Student: A phenylalanine on a strand of the target, Immunity protein 50 from Bacteroidota, sits surrounded by side chains of a 90-residue minibinder.

The target sequence is: MNIEDLSFHDAIIISVAENTVDQSFEFLLSFPTNWDDNVFEPKILRFTDVTFYSVDEIPFNGQPAIVNIESCGAVTKPLNAGLNPFLFTRQKIKILTNAGDRFIEYADCFLLDASK

The starting binder is: GPLDVLRKFLKPEQAQALRLLVRSAARRNLDEEEIEIVADSSAEIFVKNGLSEEQVEKILEAMAEVFKEFGKPEMFEVLKEEILELWRAN

Predicted structure:
Amino acid sequence: MNIEDLSFHDAIIISVAENTVDQSFEFLLSFPTNWDDNVFEPKILRFTDVTFYSVDEIPFNGQPAIVNIESCGAVTKPLNAGLNPFLFTRQKIKILTNAGDRFIEYADCFLLDASK
Amino acid sequence: GPLDVLRKFLKPEQAQALRLLVRSAARRNLDEEEIEIVADSSAEIFVKNGLSEEQVEKILEAMAEVFKEFGKPEMFEVLKEEILELWRAN
Repeated sequence: MNIEDLSFHDAIIISVAENTVDQSFEFLLSFPTNWDDNVFEPKILRFTDVTFYSVDEIPFNGQPAIVNIESCGAVTKPLNAGLNPFLFTRQKIKILTNAGDRFIEYADCFLLDASK
Repeated sequence: GPLDVLRKFLKPEQAQALRLLVRSAARRNLDEEEIEIVADSSAEIFVKNGLSEEQVEKILEAMAEVFKEFGKPEMFEVLKEEILELWRAN
């Protein structure tokens, strides 16, 4: 999925779960599906093969609301396991919230229904 | 996933390194030089962990499943032969 093809404005971050074995992050969101009727649905924004996650956030009581998600482009990284590094890429995004910024570098992302 | 087996045979750091290597390599078409780099890195990890032939075969089967998931089973056959050649030389 190209994350820029979707609007995350006013989505609420309910929780973030990291799986360190699978190197994945799942953001449980209250996602606005109908602005006119104030309908929000639980969605999971999943990032796979994550190589970087950073939270630069100020103290905040409550759940952060997403302002937008911005592409930071592709990042080329080396993996040094042998004689020469293997070069690989990740997509980098900035998640801007009313409680600060988050950055994540990942291979793929998915927006999934969380089931009520 | 198929690479969960790595944690059974490899130290945590080496398991994460191989997982990253395999999943990153399987996502694209590798040229001959890149195949050599991936094979050398994989074989180095196998040597560092003192794996038996049986353990190496199980890991290679898991890697094959990942390459198949990304539509690269033929590329993995080339890579597998180079990994085995390099591993057996040590």

How do they meet?

Tutor: That residue is target Phe86, contacted by the binder's second and third helices and the loop between them. Helix 2 also lies against target Leu79 and Phe88 and offers arginines to target Asp49 and Asp108. All structures and outcomes here come from computed models of the complex, not from measurement.

Student: What happens with the swaps S24V and S41T?

Tutor: The pair ranks far worse. In helix 2, binder Ser24 touches target Phe88 and hydrogen-bonds to Arg90, while Ser41 in helix 3 rests on target Ala81. Both replacements add branching, and the variant has no reliable placement. This step cannot separate their effects.

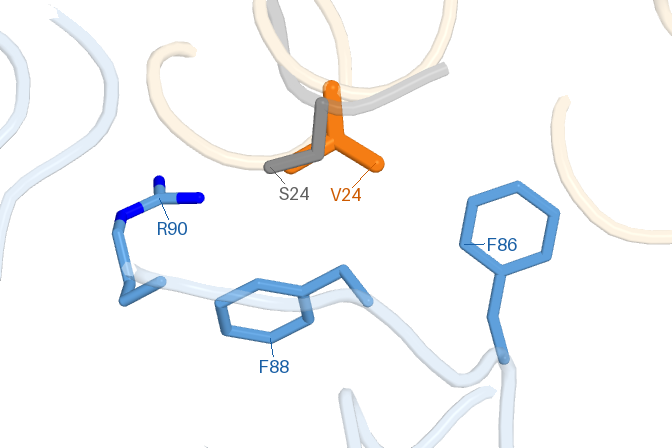
S24V near target Phe86, Phe88 and Arg90, with the old side chain gray, the new one orange and target residues blue. These views use one predicted model apiece and draw its polar contacts as dashes; the text goes by what most predictions agree on, which may be fewer bonds.

Student: And S24V alone?

Tutor: It is also a large predicted loss, with no dependable pose, so this swap suffices to do the damage. Valine lacks the hydroxyl that can bond to target Arg90 and may be too bulky beside Phe88.

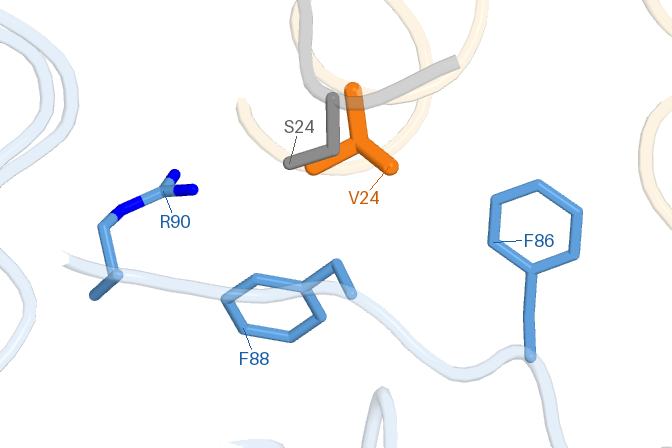
S24V with target Phe86, Phe88 and Arg90.

Student: How does R7N fare in helix 1?

Tutor: It ranks lower. Binder Arg7 lies against target Val21, whereas asparagine keeps no lasting contact, probably because it is too short.

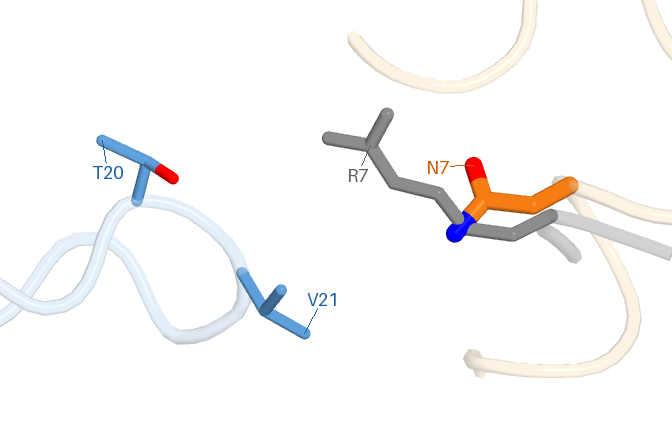
R7N with target Thr20 and Val21.

Student: What about R19F with E44N?

Tutor: Together they are predicted to diminish binding sharply. Binder Arg19, in helix 2, rests on target Asp22, hydrogen-bonds to its backbone and forms a salt bridge with Asp49. Binder Glu44, in helix 3, only grazes target Ala81. The variant's placement is uncertain. Losing arginine's polar bonds is a plausible cause, though neither swap is isolated.

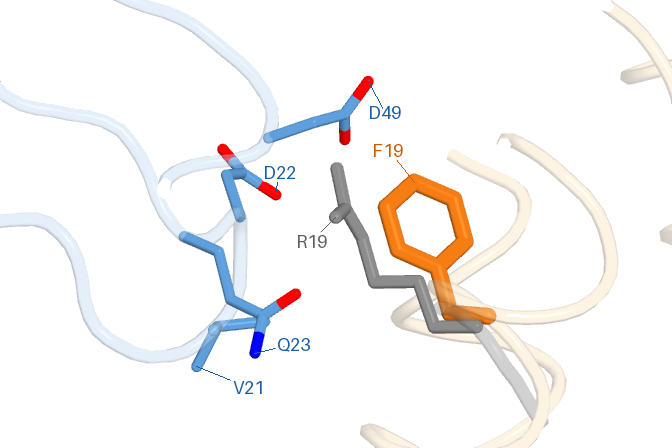
R19F, overlaid on the earlier design's pose, with target Val21, Asp22, Gln23 and Asp49.

Student: Suppose the step is R7F plus R28W?

Tutor: That ranks far lower. It replaces the arginine touching target Val21 and the binder's loop residue Arg28, which leans on target Phe86 and hydrogen-bonds to the Leu87 backbone. The large rings may fit poorly, but there is no trustworthy complex to show it.

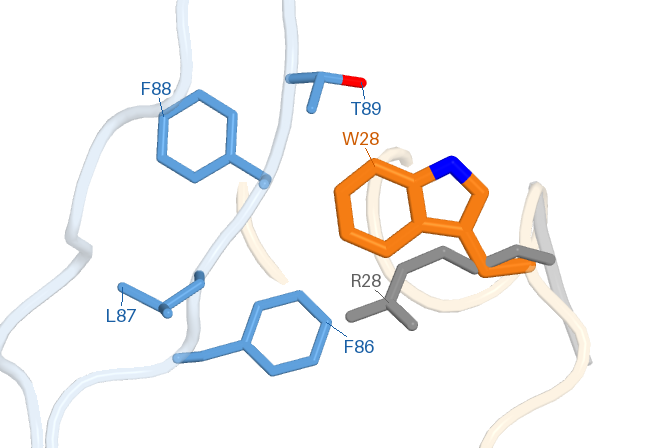
R28W, overlaid on the earlier design's pose, with target Phe86, Leu87, Phe88 and Thr89.

Student: What do R23E and S24R do in helix 2?

Tutor: They bring a large predicted loss, and the binder finds no convincing position. Binder Arg23 normally forms a salt bridge with target Asp49, and Ser24 bonds to target Arg90. Each swap would put like charges together, so either could be responsible.

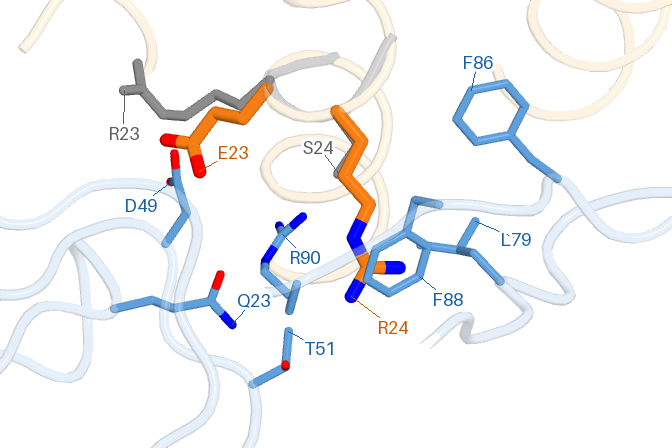
S24R and R23E, overlaid on the earlier design's pose, with target Gln23, Asp49, Thr51, Leu79, Phe86, Phe88 and Arg90.

Student: And L20F with R28F?

Tutor: This variant ranks far worse. Binder Leu20, in helix 2, nestles against target Leu79 and Phe88, where a ring may be too big. Phenylalanine at binder position 28 also has no side-chain donor for the target Leu87 backbone. With the pose unresolved, both explanations are tentative.

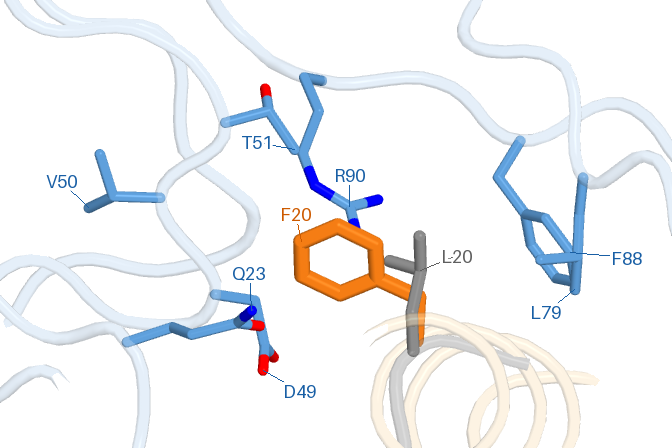
L20F with target Gln23, Asp49, Val50, Thr51, Leu79, Phe88 and Arg90.

Student: What comes of D4S in helix 1?

Tutor: It ranks worse. Binder Asp4 sits near the similarly charged target Asp22, so a neutral serine might be expected to relieve repulsion. Yet the variant cannot be placed with confidence, and the contacts do not explain why.

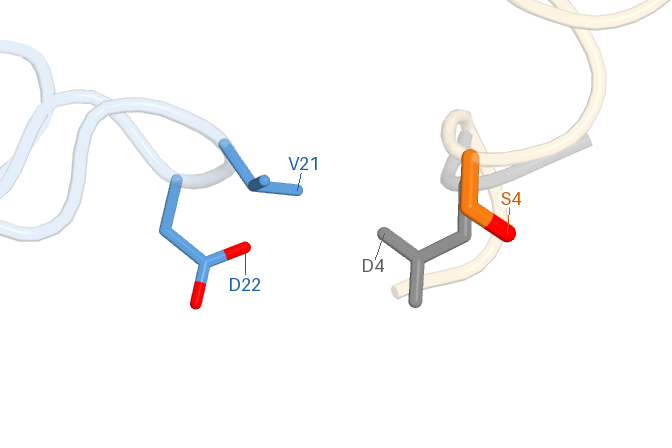
D4S with target Val21 and Asp22.

Student: How about E13Q and R28M?

Tutor: The pair ranks better and becomes the working design. Binder position 13, in helix 2, has no stable target contact before or after. Met28 stays against target Phe86 but gives up the hydrogen bond to Leu87. A flexible, nonpolar chain may suit that ring, although removing the charge at position 13 could also contribute.

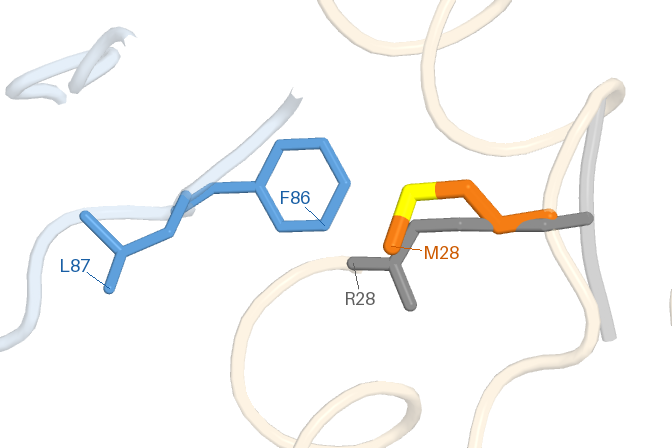
R28M with target Phe86 and Leu87.

Student: With those carried forward, what does L30Y do?

Tutor: It ranks far lower. This binder loop position touches target Phe86 as either leucine or tyrosine. However, binder Ala25 loses its contact with that ring while Ser24 gains one, suggesting that the larger side chain shifts the fit.

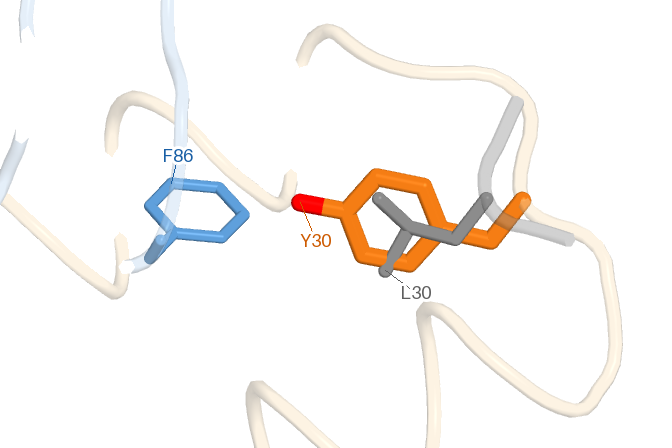
L30Y with target Phe86.

Student: What about L21Q and A25G in helix 2?

Tutor: They are predicted to diminish binding greatly. Binder Leu21 covers target Leu79 and Phe86, and Ala25 also meets Phe86. The variant has no credible pose. Glutamine brings polarity to a greasy patch, while glycine removes a methyl group and can loosen a helix, so both may matter.

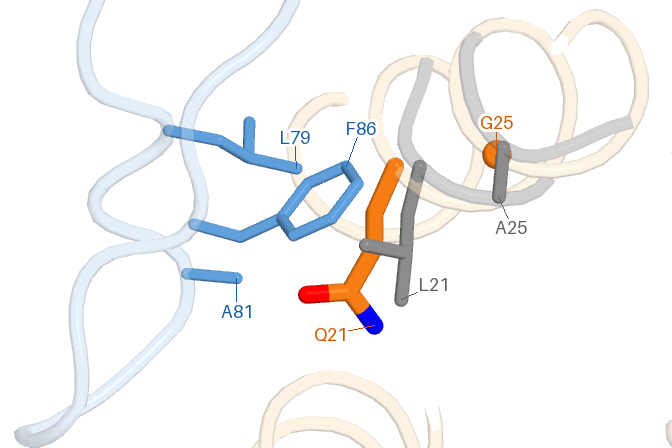
L21Q and A25G with target Leu79, Ala81 and Phe86.

Student: And V38I in helix 3?

Tutor: The result is a large predicted loss. Both valine and isoleucine contact target Phe86, so the contacts alone give no explanation. Perhaps there is no room for the extra carbon.

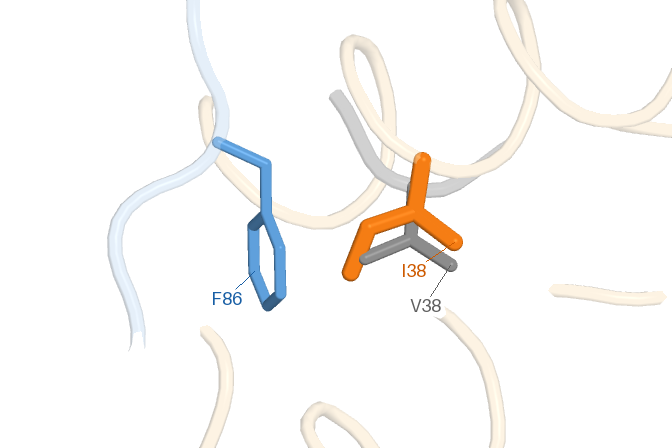
V38I with target Phe86.

Student: How does G50N compare?

Tutor: It ranks about the same and is not kept. Neither glycine nor asparagine in this binder loop engages the target consistently, which fits the neutral outcome.

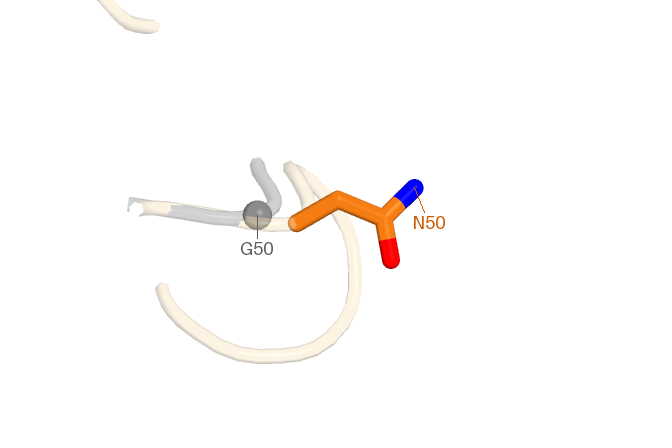
G50N, with no target residue close enough to be drawn.

Student: What happens with R7S?

Tutor: It ranks worse. In the working design, Arg7 only brushes target Val21, and serine makes no persistent contact. As with asparagine, lost reach or positive charge may matter, but so faint a contact explains little.

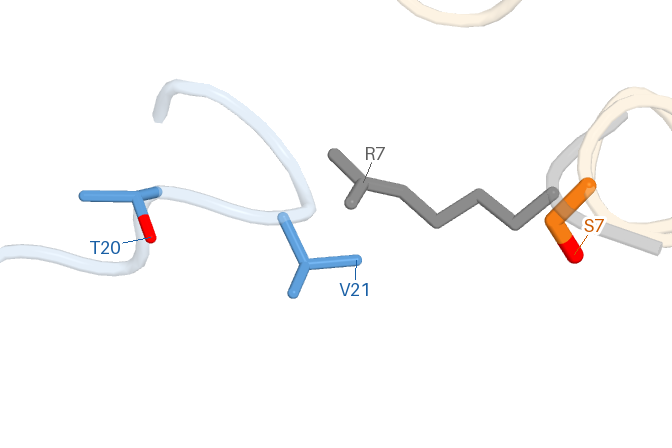
R7S with target Thr20 and Val21.

Student: And E44Q?

Tutor: This swap is a predicted gain and joins the working design. Where binder Glu44 hardly reaches target Ala81, Gln44 settles against target Gly82, and binder Ile45 now meets Ala81. Removing the charge while keeping the length may let helix 3 lie closer to this uncharged stretch of target loop.

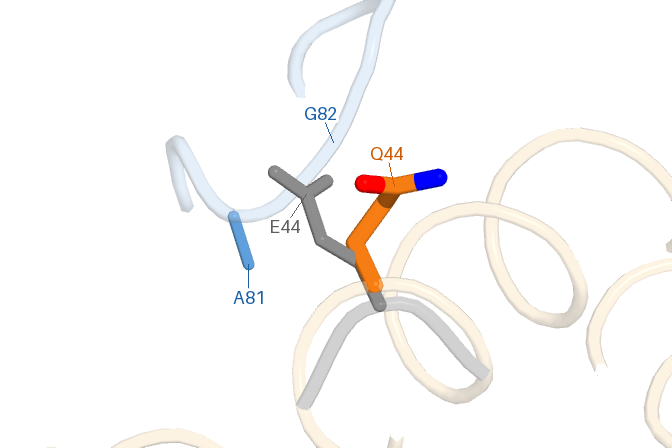
E44Q with target Ala81 and Gly82.

Student: From there, what does L20R do?

Tutor: It ranks far worse. Binder Leu20 sits against target Phe88, and with arginine no clear docking emerges. A long, charged chain probably suits this nonpolar spot poorly. Taken with the L20F variant, this suggests a need for modest size too.

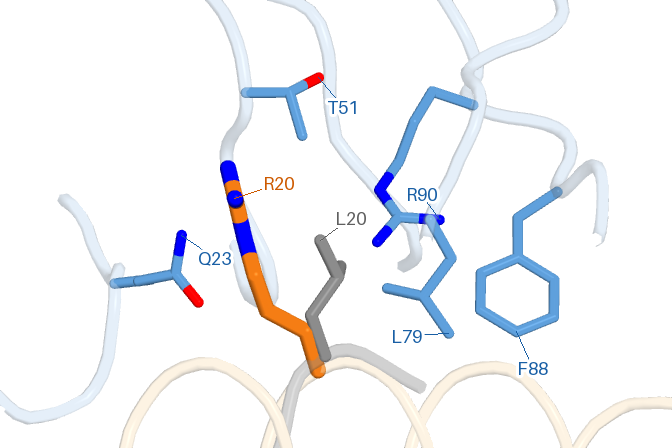
L20R with target Gln23, Thr51, Leu79, Phe88 and Arg90.

Student: What about Q44E with M75Q?

Tutor: That step ranks lower. Binder Glu44 loses the contact with target Gly82, Ile45 leaves target Ala81, and Asp40 loses its hydrogen bond to the target Leu83 backbone, although Leu20 regains target Leu79. Binder position 75, in helix 5, has no regular target contact either way. The earlier E44Q result points to the reversal as the cause, without clearing M75Q.

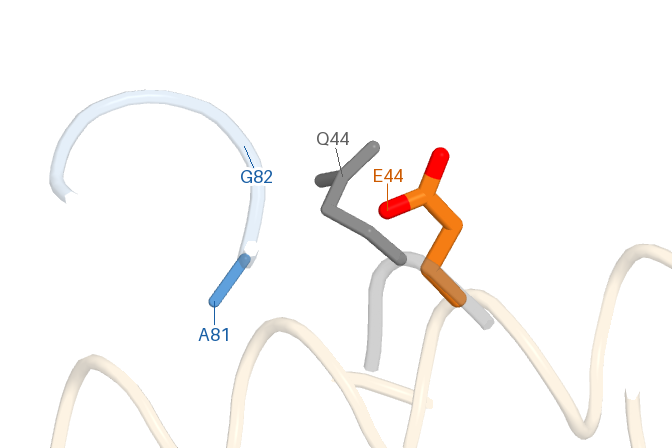
Q44E with target Ala81 and Gly82.

Student: Which design comes out on top?

Tutor: The one carrying E13Q, R28M and E44Q. It ranks far better than the start and has a confidently predicted interface.

Its sequence is: GPLDVLRKFLKPQQAQALRLLVRSAARMNLDEEEIEIVADSSAQIFVKNGLSEEQVEKILEAMAEVFKEFGKPEMFEVLKEEILELWRAN

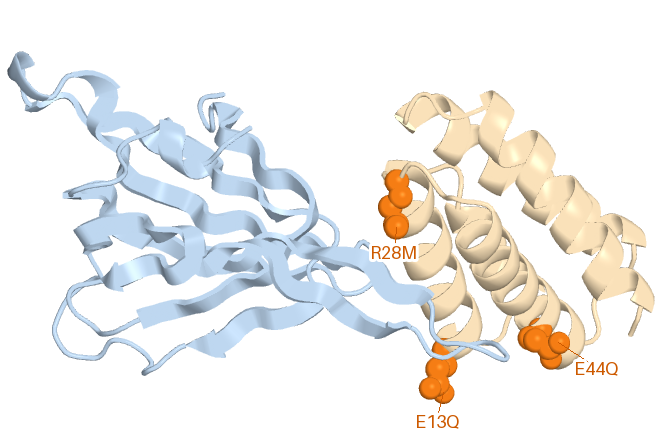
The whole final complex, with the target pale blue, the binder pale orange and side chains that differ from the start as orange spheres.

Student: So what does this target want from a binder?

Tutor: The predictions favor a snug, nonpolar enclosure for target Phe86, built from binder Leu21, Ala25, Met28, Ile37 and Val38. Beside it, they favor leucine at binder position 20 against target Phe88, and a small serine at 24 that can hydrogen-bond to target Arg90.

Binder Arg19, Arg23 and Arg27 supply positive charge to target Asp49, with Arg27 also reaching Asp108. Along the target loop from Ala81 to Leu83, binder Asp40, Ser41, Gln44 and Ile45 make the contacts, and neutral glutamine is preferred to glutamate at 44. At the edge, binder Asp4 and Arg7 rank higher than their replacements, for less obvious reasons.

The predictions argue against extra bulk at binder positions 30 and 38, valine at 24 and arginine at 20. Less certainly, because those swaps come in pairs, they also disfavor aromatic rings at 19, 20 or 28, a polar residue at 21, glycine at 25, and like charges facing target Asp49 or Arg90.